An arginine on a helix marks this site on the target, an ester cyclase from Actinomycetes. It sits among acidic residues, with a second helix nearby offering leucine and tyrosine. The binder is a nanobody. All structures and binding effects here are predicted by computer, not measured in a laboratory.

Target sequence: MAELSDEGSKLVRTYYEQFLTAPGDLRIADEILAPDVVFDNPISPDGIHGLPAYKEFALRWYGGFPDRVFTIDELLEQEDKVAASFTITGTHRGVFMGAAPTGERITVRGMNIFRIEEGRIKEVHAFFDPRQLLGPLGLGA

Starting binder: QVQLQESGGGLVQAGGSLRLSCAASGSIISDYQVGWYRQAPGKQREFVAISYAEYTLYAGSVKGRFTISRDNAKNTVYLQMNSLEPEDTAVYYCNVVIDSKQYWGQGTQVTVSA

Structure prediction before any mutation:
């Protein structure tokens, strides 16, 4: 059995609770993400690469869903990886992916696998059904 | 710690301009996320503008009309509000985030008459 560490778990809790959940703190990205971080997710076909792009990704959520909550449902850590299942809730009150605000509520369930390197999140791999996000906004997956 | 004091609110006719100021004391705010929020009567507080380093974000309803800026020598944040509309009537709050803790000013009233 690998020795359990809570360093990765602390980074991942900070990621959801302080960086992404409203009101959010964009400075957290500079503290917890690697400068060359990669984010692979179902709604960004080329991925998100590096700190500048990651902060712009976060700003889209900040603007689109000002009341957003990213809840960790389960969190498992082994070696340099953290798996977290999550639930995102929010109200579409700003432009998001080209959609003007609809006032619709979203509930998105999914999972992220994080790879930790040198005390920072280096990779994020997201798995969720994009219809849960795009459908309520009137967008196609 | 940090204390925030807004000023510059008032009564203005539609189409007019105002500049809000938020003076910070007790901490240097130049390296932290700052923002402006507003609350109209009977409504929830809503985001207006956020600034961190070279990044800015505006609510869609104010984009192109409002500008957030800073004067780090004065430890002050500004909101320039142009082309004001009656729907902009609200109490405007300054915000800074230090070590993931939110700090708020007391607010300044902006009233836009038709």
């Amino acid at each position: 059995m690998a020795e359990l560490s809570d360093e990765g778990s602390k980074l991942v809790r900070t990621y959801y609770e302080q960086f992404l959940t409203a009101p959010g703190d964009l400075r957290i990205a500079d503290e917890i993400l690697a400068p060359d971080v990669v984010f692979d997710n179902p709604i960004s076909p080329d991925g998100i690469h590096g700190l500048p792009a990651y902060k712009e990704f976060a700003l889209r959520w900040y603007g689109g869903f000002p009341d957003r909550v990213f809840t960790i449902d389960e969190l498992l850590e082994q070696e340099d990886k953290v798996a977290a299942s999550f639930t995102i809730t929010g109200t579409h009150r700003g432009v998001f992916m080209g959609a003007a605000p609809t006032g619709e509520r979203i509930t998105v369930r999914g999972m992220n696998i994080f790879r930790i390197e040198e005390g920072r999140i280096k990779e994020v791999h997201a798995f969720f059904d994009p219809r849960q996000l795009l459908g309520p906004l009137g967008l196609g997956a | 710690q940090v204390q925030l004091q807004e000023s510059g609110g008032g009564l203005v006719q539609a189409g007019g301009s105002l500049r809000l100021s938020c003076a910070a004391s007790g901490s240097i705010i130049s390296d932290y996320q700052v923002g402006w929020y507003r609350q109209a009567p009977g409504k929830q507080r809503e985001f207006v503008a956020i600034s961190y380093a070279e990044y800015t974000l505006y609510a869609g309803s104010v984009k192109g009309r409002f500008t957030i800026s800073r004067d780090n020598a004065k430890n002050t944040v500004y909101l320039q509000m142009n082309s004001l509309e009656p729907e902009d009537t609200a109490v405007y709050y300054c915000n800074v985030v230090i070590d993931s803790k939110q700090y708020w000013g007391q607010g300044t009233q902006v009233t836009v008459s038709a």

Numbering runs sequentially along each chain, not by an antibody scheme. Each design alters the baseline, the best binder so far, and every substitution is in the binder.

## Design 1: Tyr32Asp and Ser100Arg

Tyr32 in CDR1 rests against the target's Arg27, while Ser100 in CDR3 hydrogen-bonds to its Gln18. Does the Tyr32Asp, Ser100Arg variant lose predicted affinity?

Yes, a great deal, and no reliable binding pose emerges. The contacts do not explain why, and neither substitution can be singled out.

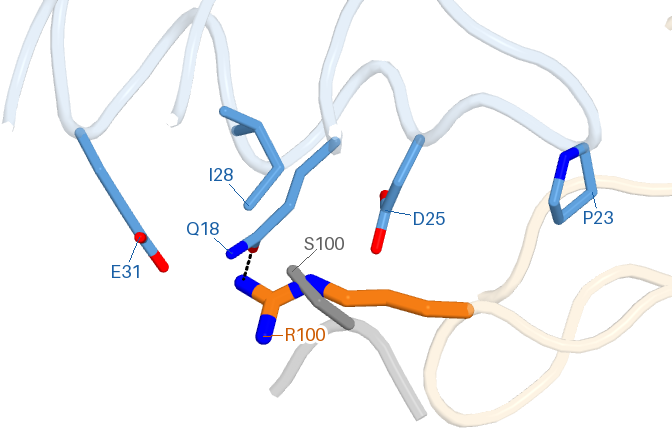
Ser100Arg near the target's Gln18, Asp25 and Glu31, with the old side chain gray, the new one orange and target residues blue. Throughout, dashed lines are the polar contacts of just the one model drawn; the text goes by what most predictions agree on, which may be fewer bonds.

## Design 2: Tyr55Ile

Tyr55 in CDR2 lies against the target's Leu26, Lys55, Glu56 and Leu59. Would the Tyr55Ile variant be expected to bind less well than the baseline?

Yes, far less well, with no dependable pose. The smaller isoleucine probably cannot cover the same surface, and nothing here compensates.

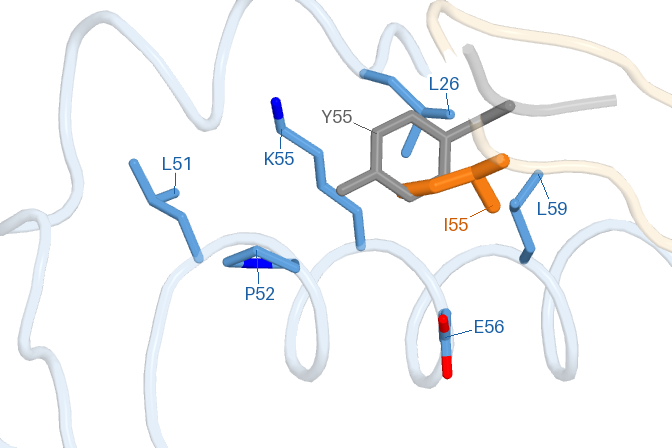
Tyr55Ile beside the target's Leu26, Lys55, Glu56 and Leu59.

## Design 3: Tyr52Glu

Tyr52 in CDR2 touches the target's Leu26 and Arg27 and hydrogen-bonds to its Asp30. True or false: Tyr52Glu would boost predicted affinity.

False; it drops sharply, and the pose becomes uncertain. Glutamate likely sacrifices the ring's packing while bringing negative charge close to the target's Asp30.

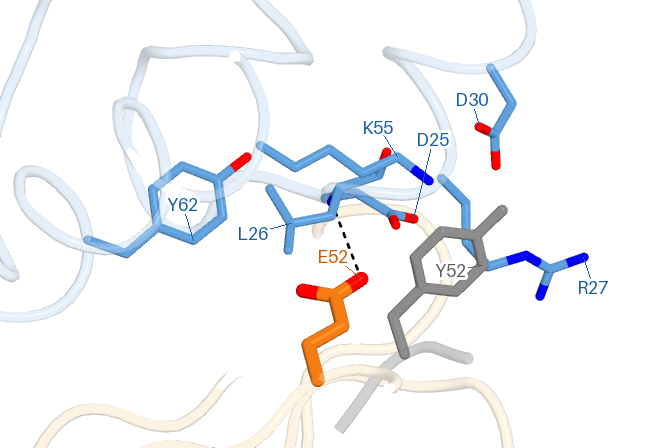
Tyr52Glu among the target's Leu26, Arg27 and Asp30.

## Design 4: Leu57Pro

Leu57 in CDR2 meets the target's helical Leu59 and Tyr62. Briefly: Leu57Pro and modelled binding?

It is badly impaired, leaving no trustworthy pose. Proline has less reach and restricts the backbone, so it may disturb CDR2.

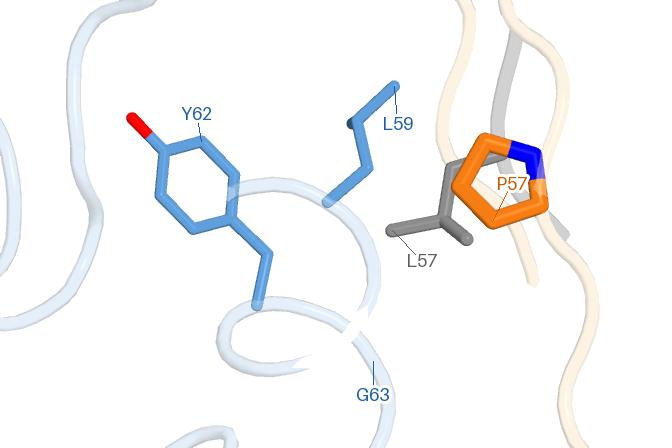
Leu57Pro facing the target's Leu59, Tyr62 and Gly63.

## Design 5: Ser100Val

Ser100 both touches and hydrogen-bonds to the target's Gln18. Does the Ser100Val variant lose computed affinity?

Yes, much of it, and its placement is unclear. Valine has no hydroxyl to make that bond, which may matter in this polar patch.

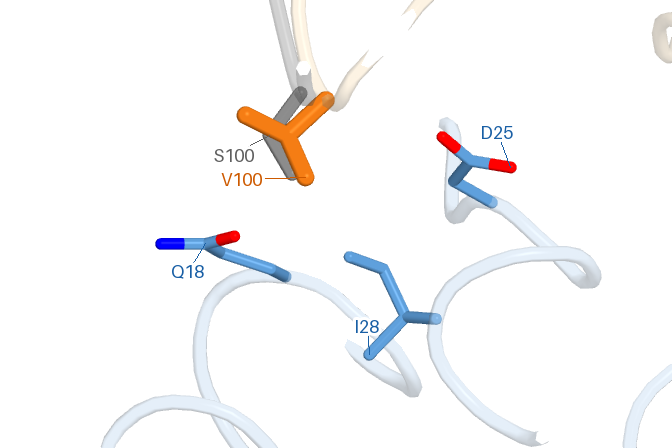
Ser100Val near the target's Gln18, Asp25 and Ile28.

## Design 6: Tyr55Ile and Leu57Tyr

Tyr55 spans the target's Leu26, Lys55, Glu56 and Leu59, and Leu57 contacts its Leu59 and Tyr62. Would the Tyr55Ile, Leu57Tyr variant be predicted to bind less well?

No, it would bind better, and it becomes the baseline. Ile55 touches the target's Lys55, while Tyr57 and the binder's Ile50 lean on Leu59. The binder's Gln44 gains a hydrogen bond to the target's Arg93. Since Tyr55Ile alone does poorly, Tyr57 makes the difference, perhaps by restoring a broad ring against this helix.

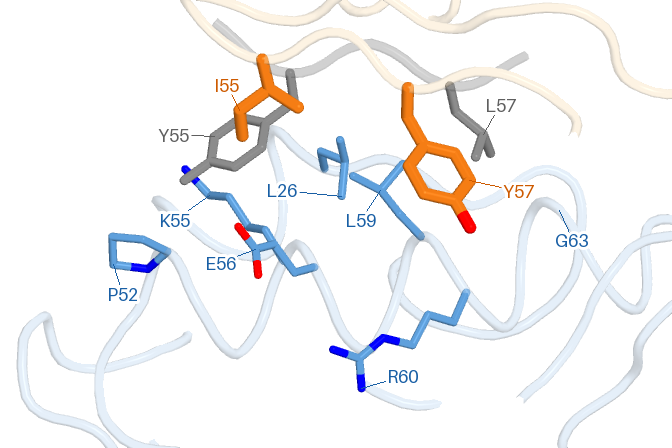
Tyr55Ile and Leu57Tyr along the target's Lys55, Glu56, Leu59 and Arg60.

## Design 7: Ala53Lys

Ala53 in CDR2 has no consistent contact with the target. True or false: Ala53Lys would raise predicted affinity.

True, it goes up, and Lys53 joins the baseline. The lysine reaches the target's Asp30 and forms a salt bridge, which apparently outweighs losing the bond from the binder's Gln44 to Arg93.

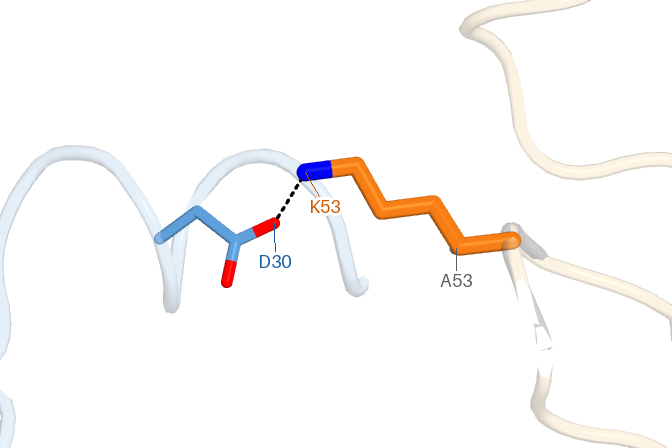
Ala53Lys beside the target's Asp30.

## Design 8: Tyr32Asp, Glu54Asp and Ser100Arg

Tyr32 rests on the target's Arg27, Glu54 in CDR2 makes no lasting contact, and Ser100 now hydrogen-bonds to the target's Gln18 and Asp25. Briefly: Tyr32Asp, Glu54Asp, Ser100Arg and predicted binding?

It improves, and all three carry forward. Asp32 forms a salt bridge with the target's Arg27. Arg100 forms another with its Glu31 and lies along Gln18 and Ile28, while Asp54 stays unengaged. Elsewhere, the binder's Gln44, Gln102 and Trp104 gain contacts, and Ile50 leaves the target's Leu59.

Matching charges plausibly help, though no substitution is isolated. Two of them fare badly in design 1, so their value seems to depend on the altered CDR2.

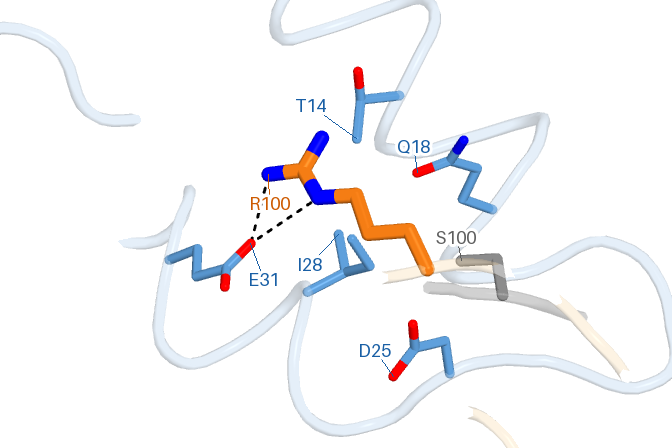
Ser100Arg among the target's Gln18, Ile28 and Glu31.

## Design 9: Asp32Phe and Arg100Met

Asp32 and Arg100 form salt bridges with the target's Arg27 and Glu31, respectively. Does the Asp32Phe, Arg100Met variant lose modelled affinity?

Yes, heavily. Phe32 still touches Arg27 and Met100 touches Gln18, but both bridges vanish, as do hydrogen bonds from the binder's Asp31, Gln44 and Gln102. Nonpolar packing seems a poor replacement for these charge pairs.

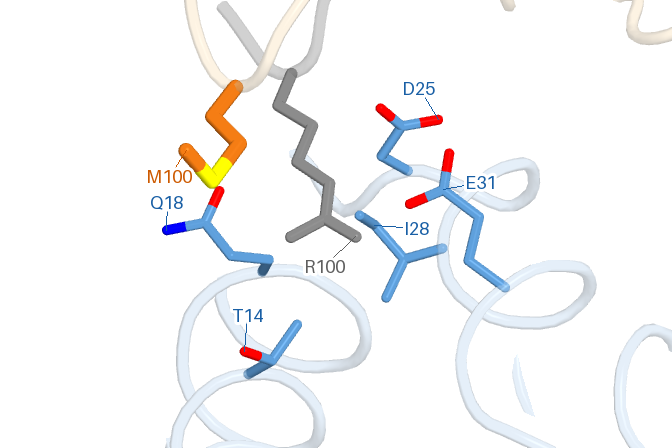
Arg100Met near the target's Gln18, Ile28 and Glu31.

## Design 10: Asp31Ala, Ile50Val and Arg100Ser

Asp31 in CDR1 holds the target's Arg27 by a salt bridge and a backbone hydrogen bond. Ile50 now touches the target's Tyr62, and Arg100 pairs with its Glu31. Would the Asp31Ala, Ile50Val, Arg100Ser variant be expected to bind less well?

Yes, much less well, without a credible pose. Removing two charges and trimming a hydrophobic contact could each contribute.

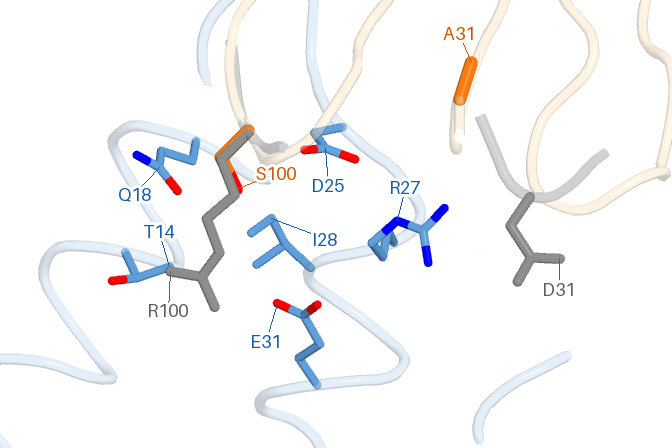
Arg100Ser and Asp31Ala, laid onto the earlier design's pose, near the target's Gln18, Arg27 and Glu31.

## Design 11: Asp31Tyr and Tyr57Val

Asp31 pairs with the target's Arg27, and Tyr57 covers its Leu59. True or false: Asp31Tyr with Tyr57Val would boost computed affinity.

False; it falls steeply, and no pose is convincing. The lost charge, the lost ring or both may be responsible.

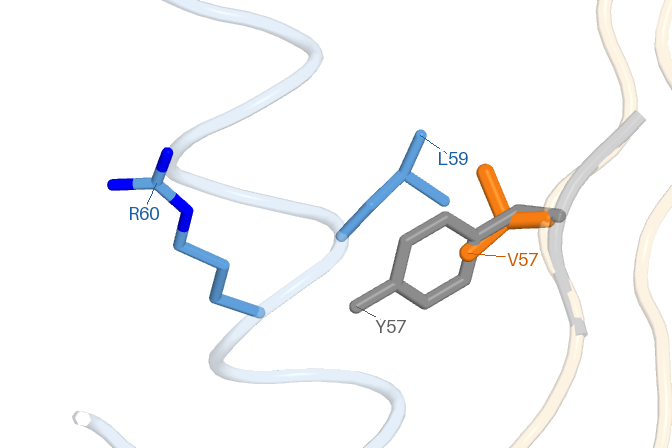
Tyr57Val, laid onto the earlier design's pose, near the target's Leu59 and Arg60.

## Design 12: Asp31Glu and Asn95Leu

Asp31 bonds to the target's Arg27, while Asn95 in CDR3 only grazes its Pro23. Briefly: Asp31Glu, Asn95Leu and predicted binding?

There is little effect, so the baseline stays. The binder's Glu31 touches Arg27 without the earlier bonds, Leu95 settles against Pro23, and Gln102 loses its hydrogen bond to the target's Gly24. Added packing may offset the polar losses.

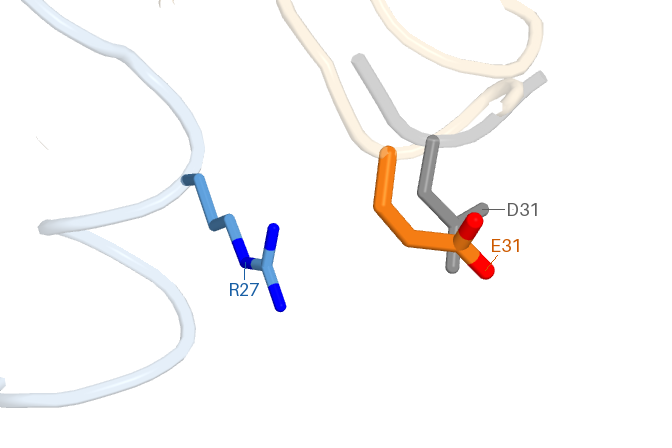
Asp31Glu beside the target's Arg27.

## Design 13: Tyr57Leu

Tyr57 lies against the target's Leu59. Does the Tyr57Leu variant lose predicted affinity?

Yes, by a wide margin, and the pose is no longer reliable. This lone substitution suggests that leucine cannot supply the broad surface the ring offers.

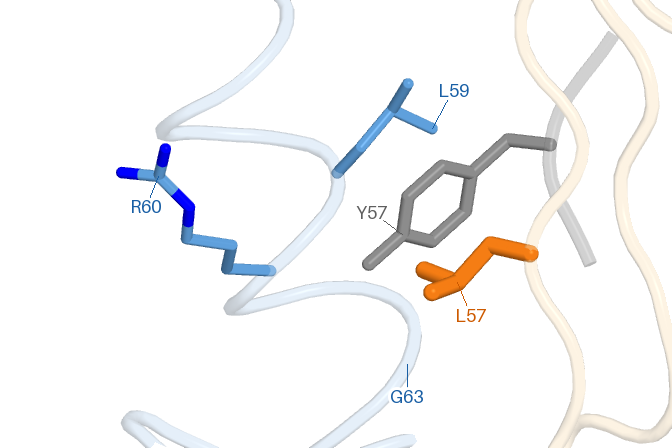
Tyr57Leu facing the target's Leu59, Arg60 and Gly63.

## Design 14: Ile55Tyr and Tyr57Leu

Ile55 only brushes the target's Lys55 and Leu59, while Tyr57 rests on Leu59. Would the Ile55Tyr, Tyr57Leu variant, which restores the starting pair, be expected to bind less well?

Yes, far less well, with no settled pose. In this baseline, a ring at binder position 55 apparently cannot stand in for one at 57.

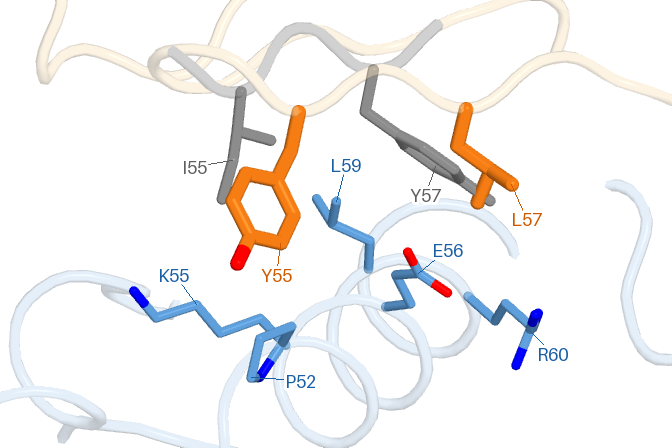
Ile55Tyr and Tyr57Leu along the target's Lys55, Glu56 and Leu59.

## Design 15: Ile55Lys, Arg100His and Gln102Tyr

Ile55 skims the target's Lys55 and Leu59, and Arg100 pairs with its Glu31. Gln102 in CDR3 touches the target's Pro23 and hydrogen-bonds to the Gly24 backbone. True or false: Ile55Lys, Arg100His and Gln102Tyr would boost modelled affinity.

False; it goes down sharply, and the pose is uncertain. Histidine is shorter than arginine and mostly neutral, the new lysine may repel the target's Lys55, and tyrosine may disrupt the Gly24 bond. Their effects cannot be separated.

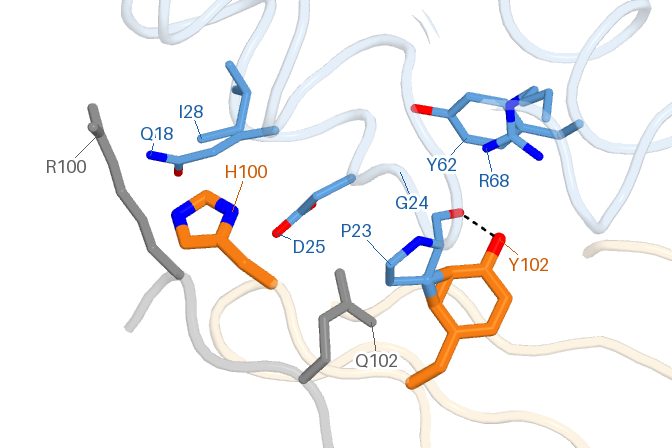
Arg100His and Gln102Tyr near the target's Gln18, Pro23, Gly24 and Asp25.

## What this target wants

Design 8 is the best overall, with a confidently modelled interface and far better predicted binding than the start. It carries Tyr32Asp, Ala53Lys, Glu54Asp, Tyr55Ile, Leu57Tyr and Ser100Arg.

Final binder: QVQLQESGGGLVQAGGSLRLSCAASGSIISDDQVGWYRQAPGKQREFVAISYKDITYYAGSVKGRFTISRDNAKNTVYLQMNSLEPEDTAVYYCNVVIDRKQYWGQGTQVTVSA

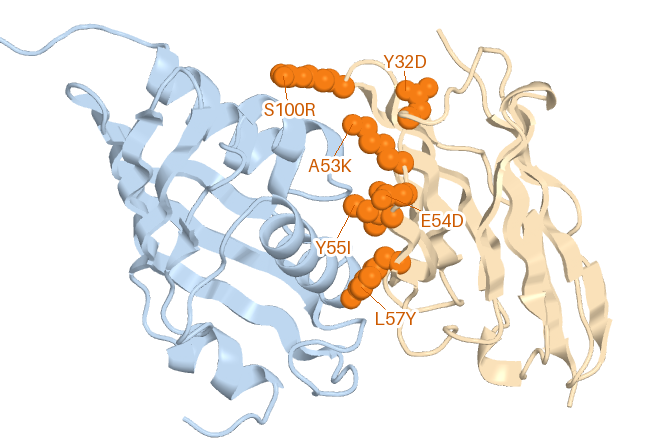
The final complex, with the target pale blue, the binder pale orange and side chains that differ from the start as orange spheres.

The predictions favor complementary charges around the target's Arg27 helix: aspartates at binder positions 31 and 32 for Arg27, Lys53 for Asp30, and Arg100 for Glu31. Only Lys53 shows a benefit in isolation, and position 31 tolerates glutamate alongside Leu95.

They also favor tyrosine at binder position 52, against the target's Leu26, Arg27 and Asp30, and at 57, against its Leu59. The binder's Gln33, Val97, Gln102 and Trp104 hold the target's Pro23 to Leu26 stretch, while framework residues Gln44, Glu46 and Phe47 extend the interface toward the target's Arg93 and Pro66.

The models argue against an acid at binder position 52, a smaller aliphatic residue or proline at 57, and trading the salt bridges at 32 and 100 for nonpolar contacts. Judge each substitution in context, because one that hurts an early baseline can belong in a better design.